The starting design was a nanobody set against bacterial translation initiation factor IF-3. All structures and binding effects described here came from computation, with none measured experimentally.

Target sequence: MGKYYRLNERIQAAKLLVIDASDGPLGELTKEEALAKAKMKGLDLVEIAPNANPPVAKILDFQKFKYDENKKEQAAKKHAKSVEVKELWLSPRIADHDLETRLKRAEEFLAEGNKILFRVKFRGREMAHQEFGYQLLDKVVASLKDKAAIEREPKMEGRSLTIILGKSKGGHSEKTEKIQA

Starting nanobody: DVQLVESGGGLVQPGGSLRLSCAASGFTFSDYAMGWFRQAPGKEREFIGAINKSGDLTYYAVSEKGRFTISRDNSKNTLYLQMNSLRPEDTAVYYCAAAKYLLLVFNGRGIAYWGQGTLVTVSS

A model of the two together, with the target as the first chain:
């Protein structure tokens, strides 16, 4: 629900890297130039990457764009049903012993061919300290690096921080050697 | 005074290789996990991969598995991206990014510092 795009006159940036859905990249244009081109085609100017420098905007049919985005999201959810996903709950300040128990359970699920959803549930004042969830999941990922790989990036969903791990291909865990000068 | 400056971008033929560098200053580089992102024209910014503080744990987007290698040299405050077997669809502006924790690298809102980008063009 939370994807709101700035369209047309609501775009605040003065200059944009503009992409036409049909014609491809148009280069860097002023907002006014980009709006004129979108209006000429009867389309919308949509700021799709507001954090880029310059921000990226696309000339497209916004209603079709939203429809296609929703279809992609639904297809991804349907695809995930082909493999069992086992959920393991963590508190942000879980004790080491309890975490070790959860990790052993995760290893068992992975050995059985399942994926793991780790859920760090924040309660009350814990929401002010979301960094503890990321720190904890960094520890989880490091502990399972020989057996699992990140399949779905960490994501705040309401009051929970979640990540999905899948079995490493061939037991592959990439040890990256430091480059020495 | 924090800076992340990417370099090494340019024009390269399909099938070629390119090594990007990201020089860091104004913060303690070794205290941060680092990542690479790219943004092709008309597309949203895309995660490429991440590396932890010590450099011994890396993660890559599934689409880039095997072609790209992330490394870092904490003594030189520099992050690297080795790109091999380049394809026209790899054409993009490439950004380095710093976050306090490895898993914050995946989260665009969790990035503490962004580089300004370097353009890579893969074309005949």
């Amino acid at each position: 629900m939370g994807k709101y795009y700035r369209l047309n006159e609501r775009i605040q940036a003065a200059k944009l890297l503009v992409i036409d859905a049909s014609d491809g990249p148009l280069g860097e244009l002023t907002k006014e130039e980009a709006l004129a081109k979108a209006k000429m085609k009867g389309l919308d100017l949509v700021e799709i990457a507001p954090n880029a420098n310059p921000p990226v905007a696309k000339i497209l049919d916004f209603q079709k764009f939203k429809y296609d985005e929703n279809k992609k999201e639904q297809a991804a959810k349907k695809h995930a049903k082909s493999v069992e996903v086992k959920e393991l709950w963590l508190s942000p300040r879980i004790a080491d012993h309890d975490l070790e128990t959860r990790l052993k359970r995760a290893e068992e699920f992975l050995a059985e061919g399942n994926k793991i959803l780790f859920r760090v549930k924040f309660r009350g004042r814990e929401m002010a300290h979301q960094e503890f969830g990321y720190q904890l999941l960094d520890k989880v990922v490091a502990s399972l690096k020989d057996k699992a790989a990140i399949e779905r990036e960490p994501k705040m969903e309401g009051r929970s921080l979640t990540i999905i791990l899948g079995k490493s291909k061939g037991g592959h865990s990439e040890k990256t050697e430091k480059i020495q000068a | 005074d924090v800076q992340l400056v990417e370099s090494g971008g340019g024009l390269v033929q399909p099938g070629g290789s390119l090594r990007l560098s990201c020089a860091a200053s104004g913060f303690t580089f070794s205290d941060y996990a680092m990542g690479w992102f790219r943004q092709a024209p008309g597309k949203e910014r895309e995660f490429i991969g991440a590396i932890n503080k010590s450099g011994d744990l890396t993660y890559y987007a599934v689409s880039e598995k095997g072609r790209f290698t992330i490394s870092r040299d904490n003594s030189k405050n520099t992050l690297y991206l080795q790109m091999n077997s380049l394809r026209p669809e790899d054409t993009a502006v490439y950004y380095c990014a710093a976050a306090k924790y490895l898993l914050l690298v995946f989260n665009g809102r969790g990035i503490a510092y962004w580089g300004q980008g370097t353009l890579v063009t893969v074309s005949s």

Numbering runs sequentially along each chain, without an antibody scheme, and every residue numbered above 124 belongs to the target.

The binder's CDR3 lay along a target helix, with Tyr101 against Tyr134, Gln135 and Asp138, and Leu104 against Tyr134. The backbones of Leu102 and Leu103 hydrogen-bonded to Asp138, while the Leu103 side chain reached among Leu137, Val141, Pro154 and Ile163. Phe106 covered Ile150, Glu153 and Pro154. From CDR2, Leu57 met Lys145 and Tyr59 spanned Val141 and Ile150, with framework Tyr60 resting on Glu174. This design was the first reference, the running best against which edits were judged.

## Round 1: T58I and L104M

Together, T58I in CDR2 and L104M in CDR3 were predicted to be strongly beneficial. Met104 kept the leucine's contact with target Tyr134 and also reached Glu131, while Ile58 lost the threonine's glancing contact with Glu174. The pose shifted, and Leu103 gained Tyr134. The longer, flexible methionine may have suited the helix, but neither edit was isolated. Both entered the reference.

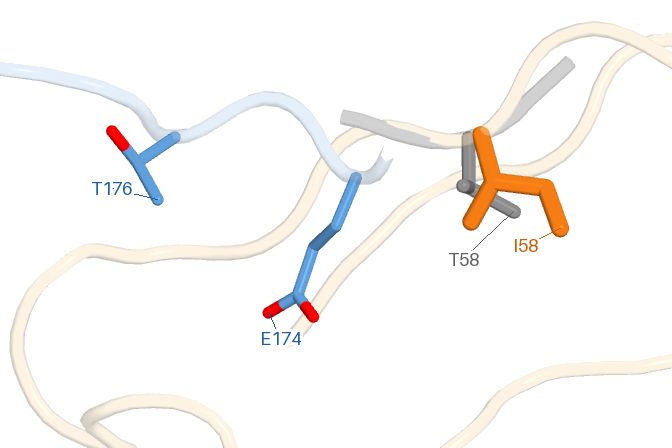
T58I near target Glu174 and Thr176, with the old side chain gray, the new one orange and target residues blue. Each close-up shows one of several predicted models, with close polar atoms joined by dashes; a bond that most other predictions lack is treated as absent in the text.

## Round 2: D56G and M104L

Pairing D56G in CDR2 with the reversal M104L was predicted to be deleterious. Glycine gave up the salt bridge from Asp56 to target Lys145, and leucine no longer reached Glu131. As the binder moved, Leu103 also left Tyr134 and Phe106 left Pro154. Either edit could have been responsible.

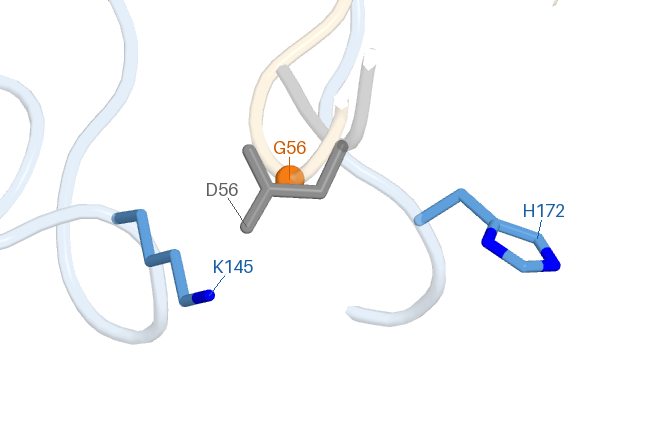
D56G with target Lys145 and His172.

## Round 3: Y101H

The prediction for Y101H in CDR3 was strongly deleterious. Tyr101 had lain across Glu131, Tyr134, Gln135 and Asp138 on the target helix, whereas the variant could not be placed reliably. The smaller, more polar ring perhaps covered that surface poorly.

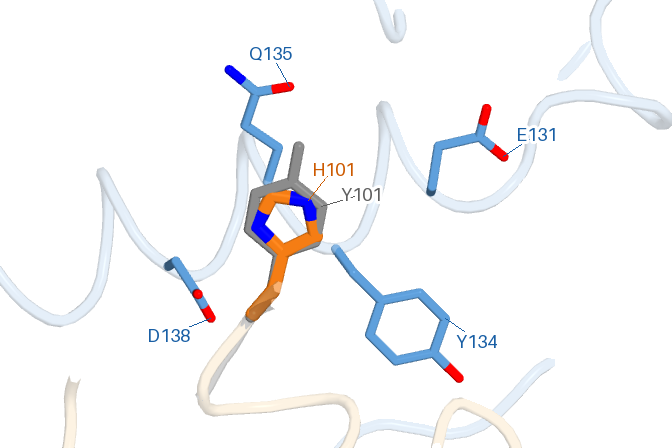
Y101H with target Glu131, Tyr134, Gln135 and Asp138.

## Round 4: L57F

L57F in CDR2 was predicted to be deleterious. Leucine had only grazed target Val141, Ala142 and Lys145, and phenylalanine pressed against Val141, Lys145 and Ile150. However, the pose changed and Tyr59 lost Val141, suggesting that the ring competed with its neighbor for one patch.

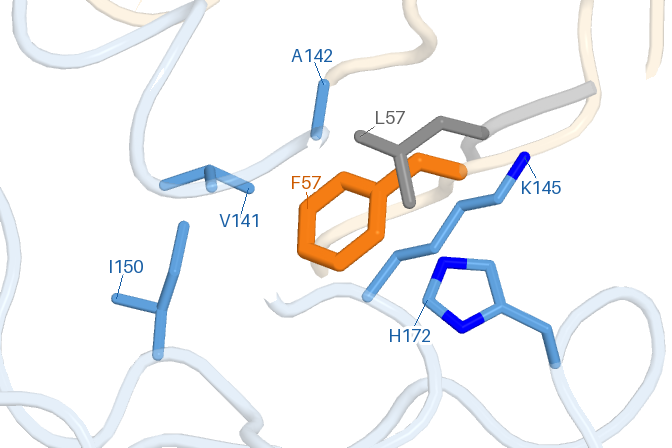
L57F with target Val141, Ala142, Lys145 and Ile150.

## Round 5: D56N and L102T

D56N in CDR2 with L102T in CDR3 drew a deleterious prediction. Uncharged Asn56 lost the salt bridge to target Lys145 and merely brushed Gln180 and Ala181. Thr102 preserved the backbone hydrogen bond to Asp138, although Leu103 slipped off Tyr134. The cost could have come from the missing charge, the branched threonine or both.

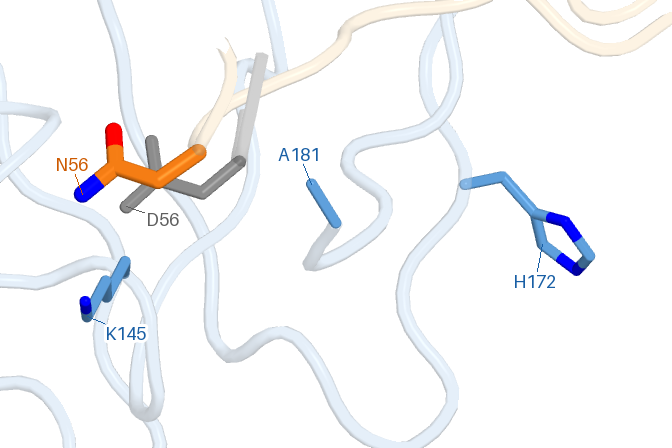
D56N with target Lys145, His172 and Ala181.

## Round 6: L102N and L103T

The adjacent CDR3 edits L102N and L103T were predicted to be strongly deleterious. Both leucines had held target Asp138 through their backbones, and Leu103 had nestled among Leu137, Pro154 and Ile163. No dependable pose emerged. A short, polar threonine seemed ill suited to that hydrophobic site, though its effect was not separated from the asparagine's.

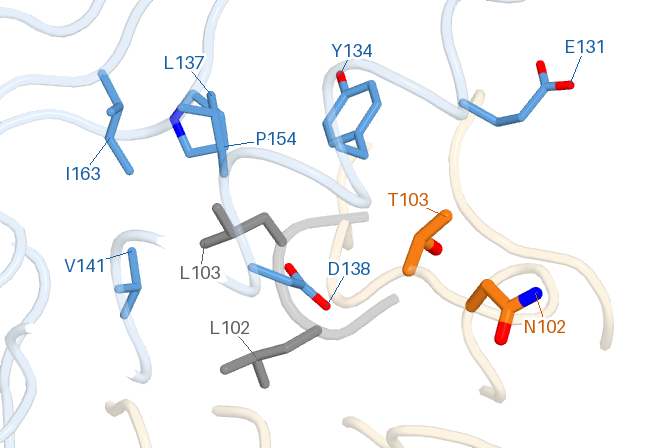
L103T and L102N laid onto the reference pose, with target Leu137, Asp138, Pro154 and Ile163.

## Round 7: N107L

A strongly deleterious effect was predicted for N107L in CDR3. Asn107 had hydrogen-bonded to target Tyr134, which a leucine side chain cannot do. Leu107 leaned on Glu153 and Pro154 in an altered pose, where Tyr101 lost Glu131 and Leu103 lost Tyr134 and Ile163. The asparagine probably helped align the loop.

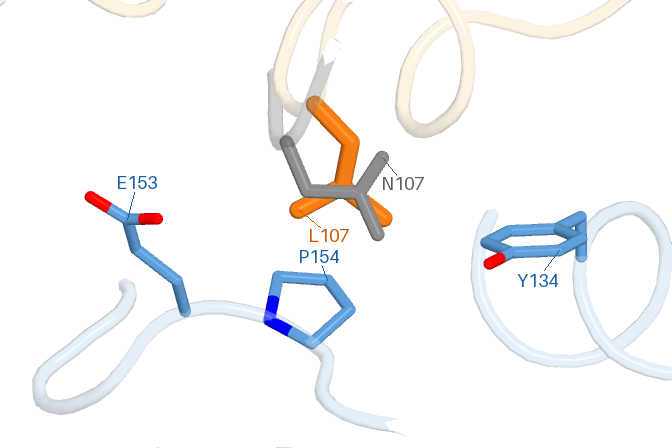
N107L with target Tyr134, Glu153 and Pro154.

## Round 8: Y101L

Y101L in CDR3 was predicted to be deleterious. Of the tyrosine's partners along the target helix, leucine retained only Asp138. The binder resettled, gaining a hydrogen bond from Tyr59 to Glu153 but losing the one from Asn107 to Tyr134. Hydrophobicity alone apparently could not replace the broad phenol ring.

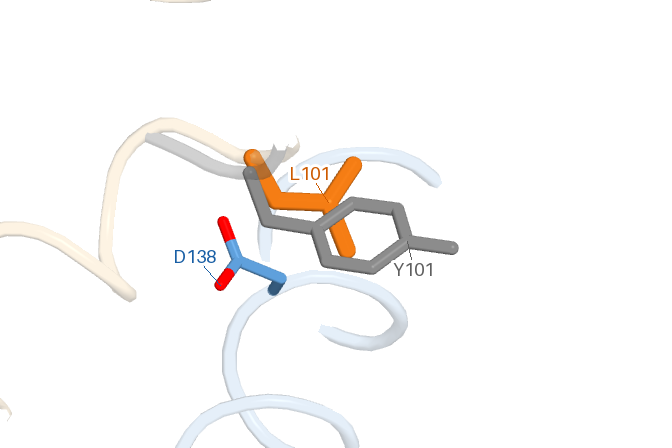
Y101L beside target Asp138, with the old binder laid onto the new pose.

## Round 9: Y59R

For Y59R in CDR2, the predicted effect was strongly deleterious. Tyrosine had bridged target Val141 and Ile150, and arginine kept only Ile150. That modest change hardly explained so large a penalty, though placing a charge beside hydrophobic side chains may have contributed.

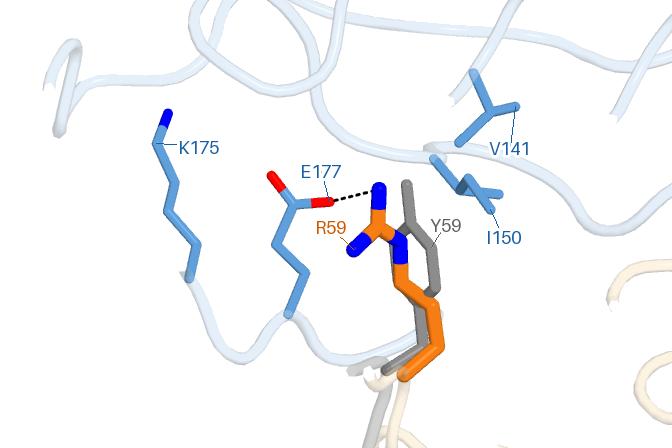
Y59R with target Val141, Ile150, Lys175 and Glu177.

## Round 10: L102V and N107L

Combining L102V and N107L in CDR3 was predicted to be strongly deleterious. The original residues had hydrogen-bonded to target Asp138 and Tyr134, respectively, but the variant's placement was too uncertain to read. Since N107L had been costly alone, little could be concluded about valine.

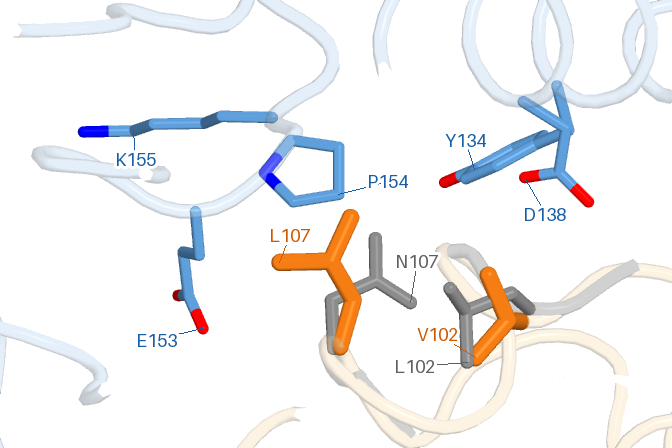
N107L and L102V laid onto the reference pose, with target Tyr134, Asp138, Glu153 and Pro154.

## Round 11: F106Y

F106Y in CDR3 was predicted to be strongly beneficial. The ring stayed on target Ile150, Glu153 and Pro154, and the residue added a backbone hydrogen bond to Lys175. Leu103 picked up Val141 as Tyr59 released it, and Asn107 gained Glu153. Tyrosine plausibly preserved the aromatic fit while better suiting the polar surroundings. The edit joined T58I and L104M in the reference.

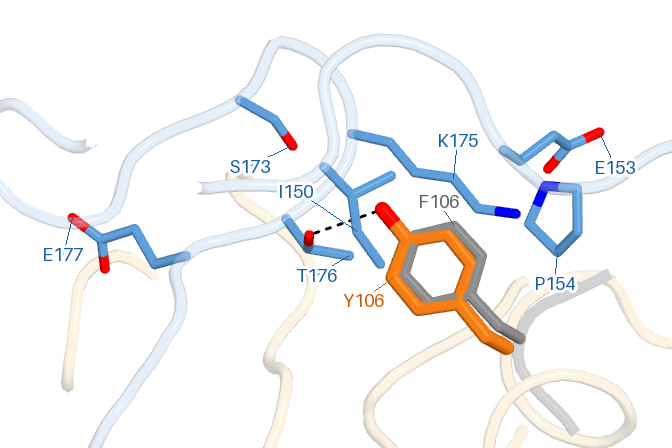
F106Y with target Ile150, Glu153, Pro154 and Lys175.

## Round 12: L103V and Y106W

The CDR3 pair L103V and Y106W came out as strongly deleterious in the prediction. The shorter valine kept its backbone bond to target Asp138 but missed Tyr134 and Ile163, and the bulkier tryptophan held only Ile150. In the shifted pose, Asn107 lost its hydrogen bond to the Pro154 backbone. Either size change might have spoiled the fit.

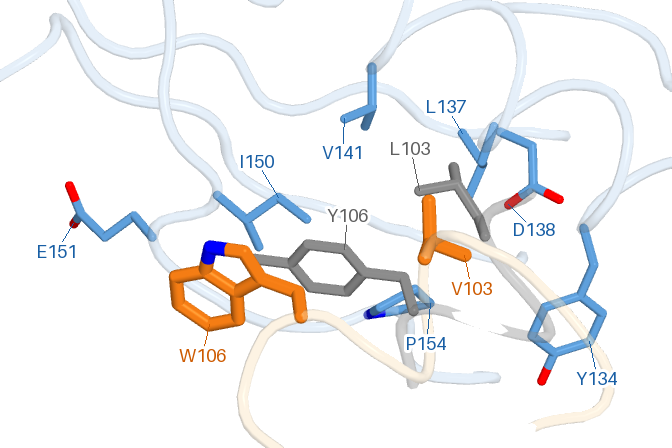
L103V and Y106W with target Tyr134, Leu137, Asp138, Val141, Ile150 and Pro154.

## Round 13: G55Y

G55Y in CDR2 was predicted to be neutral. Neither glycine nor tyrosine made lasting contact with the target, so the ring presumably lay outside the interface. The edit was not carried forward.

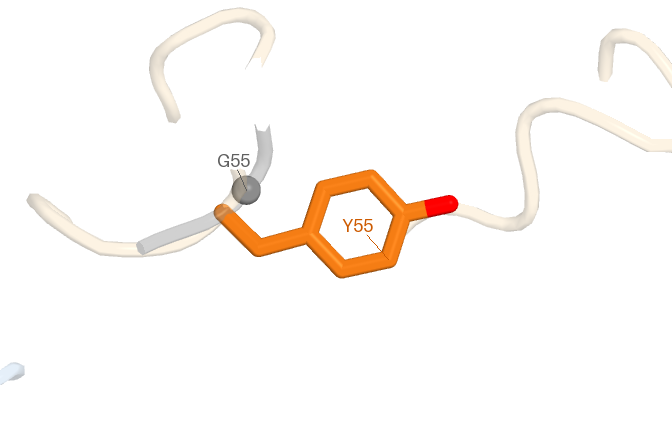
G55Y, with no target residue close enough to draw.

## Round 14: L102N

On its own, L102N in CDR3 was predicted to be strongly deleterious, and the variant found no reliable pose. Leu102 had engaged target Asp138 only through its backbone, so direct contacts did not explain the result. Its side chain may have supported the loop's shape.

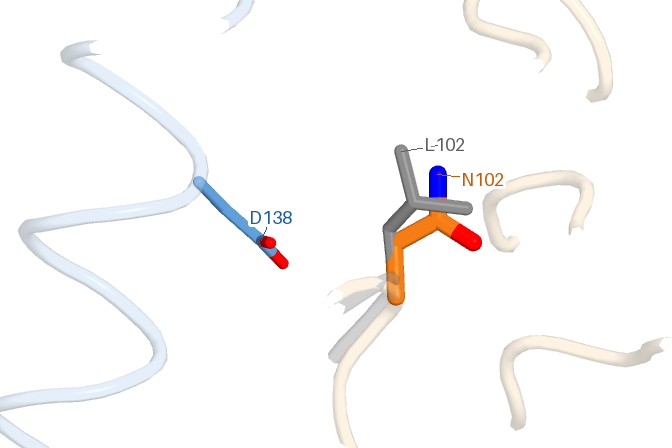
L102N with target Asp138.

## Round 15: Y106R

The prediction for Y106R in CDR3 was strongly deleterious. Arginine formed salt bridges with target Glu153 and Glu174 but surrendered the tyrosine's contacts with Pro154 and Lys175. The binder shifted, taking Tyr101 off Asp138 and Leu103 off Tyr134 and Val141. Charge pairing seemingly could not repay the lost packing.

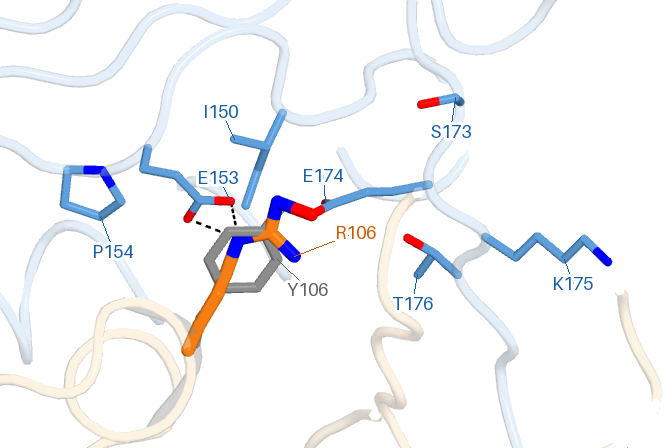
Y106R with target Ile150, Glu153, Pro154, Glu174 and Lys175.

## Round 16: D56F and Y101K

D56F in CDR2 and Y101K in CDR3 were jointly predicted to be strongly deleterious, leaving no trustworthy pose. In this reference Asp56 only skimmed target Lys145, whereas Tyr101 covered the helix. Earlier edits at position 101 made lysine the likelier cause, without proving it.

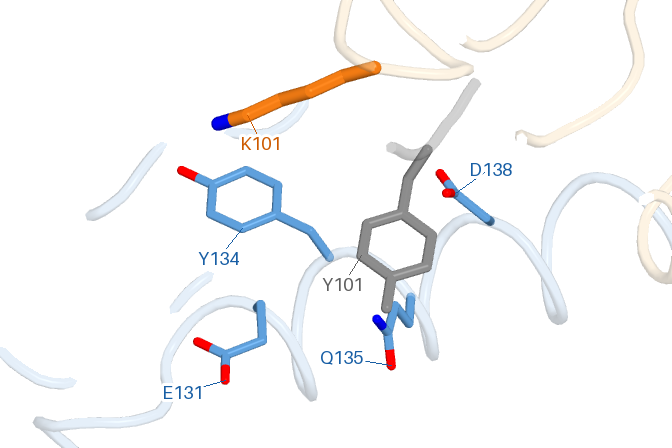
Y101K with target Glu131, Tyr134, Gln135 and Asp138.

## Round 17: I58V

I58V in CDR2 was predicted to be deleterious. A faint contact with target Glu177 gave way to a faint one with Thr176, and the pose moved. Such marginal contacts left the outcome unexplained.

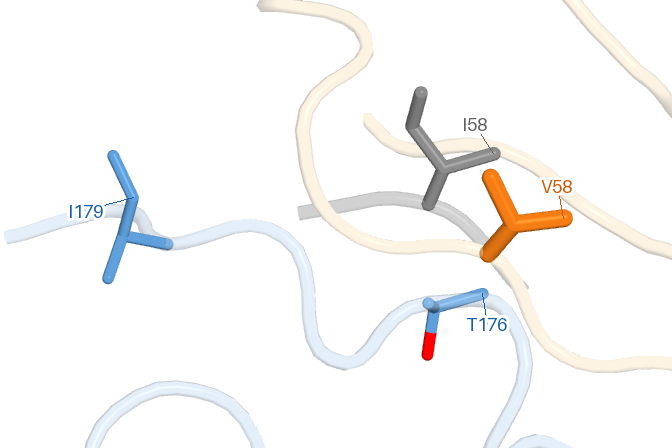
I58V with target Thr176 and Ile179.

## Round 18: L103V and N107M

A strongly deleterious effect was predicted for L103V with N107M in CDR3. Leu103 had occupied the target's hydrophobic site, and Asn107 had hydrogen-bonded to Tyr134 and the Pro154 backbone. The variant could not be positioned with confidence, perhaps because valine lacked the reach and methionine the amide.

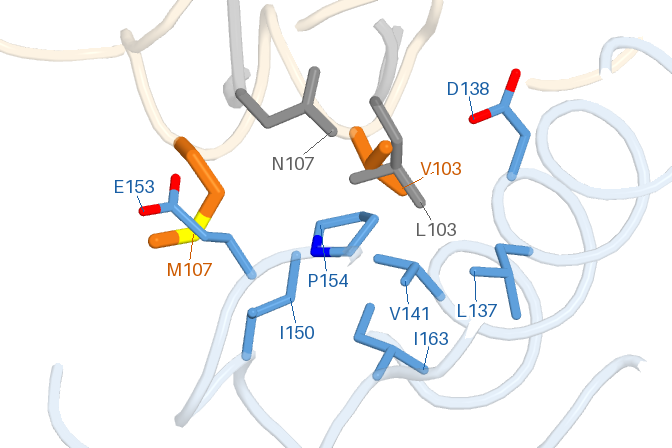
L103V and N107M with target Leu137, Val141, Glu153, Pro154 and Ile163.

## The resulting design

The best design carried T58I, L104M and F106Y. It was predicted to bind far better than the start, with a confidently modelled interface.

Final nanobody: DVQLVESGGGLVQPGGSLRLSCAASGFTFSDYAMGWFRQAPGKEREFIGAINKSGDLIYYAVSEKGRFTISRDNSKNTLYLQMNSLRPEDTAVYYCAAAKYLLMVYNGRGIAYWGQGTLVTVSS

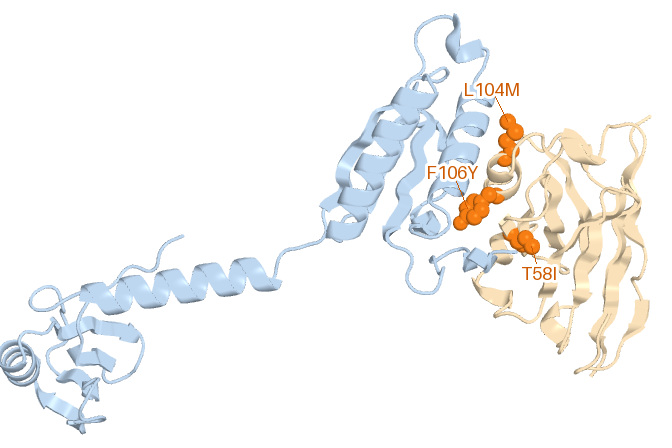
The final complex, with the target pale blue, the binder pale orange and side chains differing from the start as orange spheres.

## What this target wanted

The predictions favored a CDR3 that covered the target helix and the hydrophobic surface beside it. That meant a broad tyrosine ring at 101, leucines at 102 and 103 with their backbones bonded to Asp138, and enough length at 103 to reach Ile163. They also favored tyrosine at 106 over Ile150, Glu153 and Pro154, and a hydrogen-bonding asparagine at 107. Met104 and Ile58 helped as a pair, with isoleucine preferred to valine at 58. Elsewhere in CDR2, leucine suited 57, tyrosine suited 59, and 55 tolerated a large ring. Asp56 seemed worth keeping, although it was never edited alone.

The predictions argued against histidine or leucine at 101, asparagine at 102, a hydrophobic replacement at 107 and extra bulk at 57. Arginine was disfavored at both 59 and 106, even where it made new salt bridges.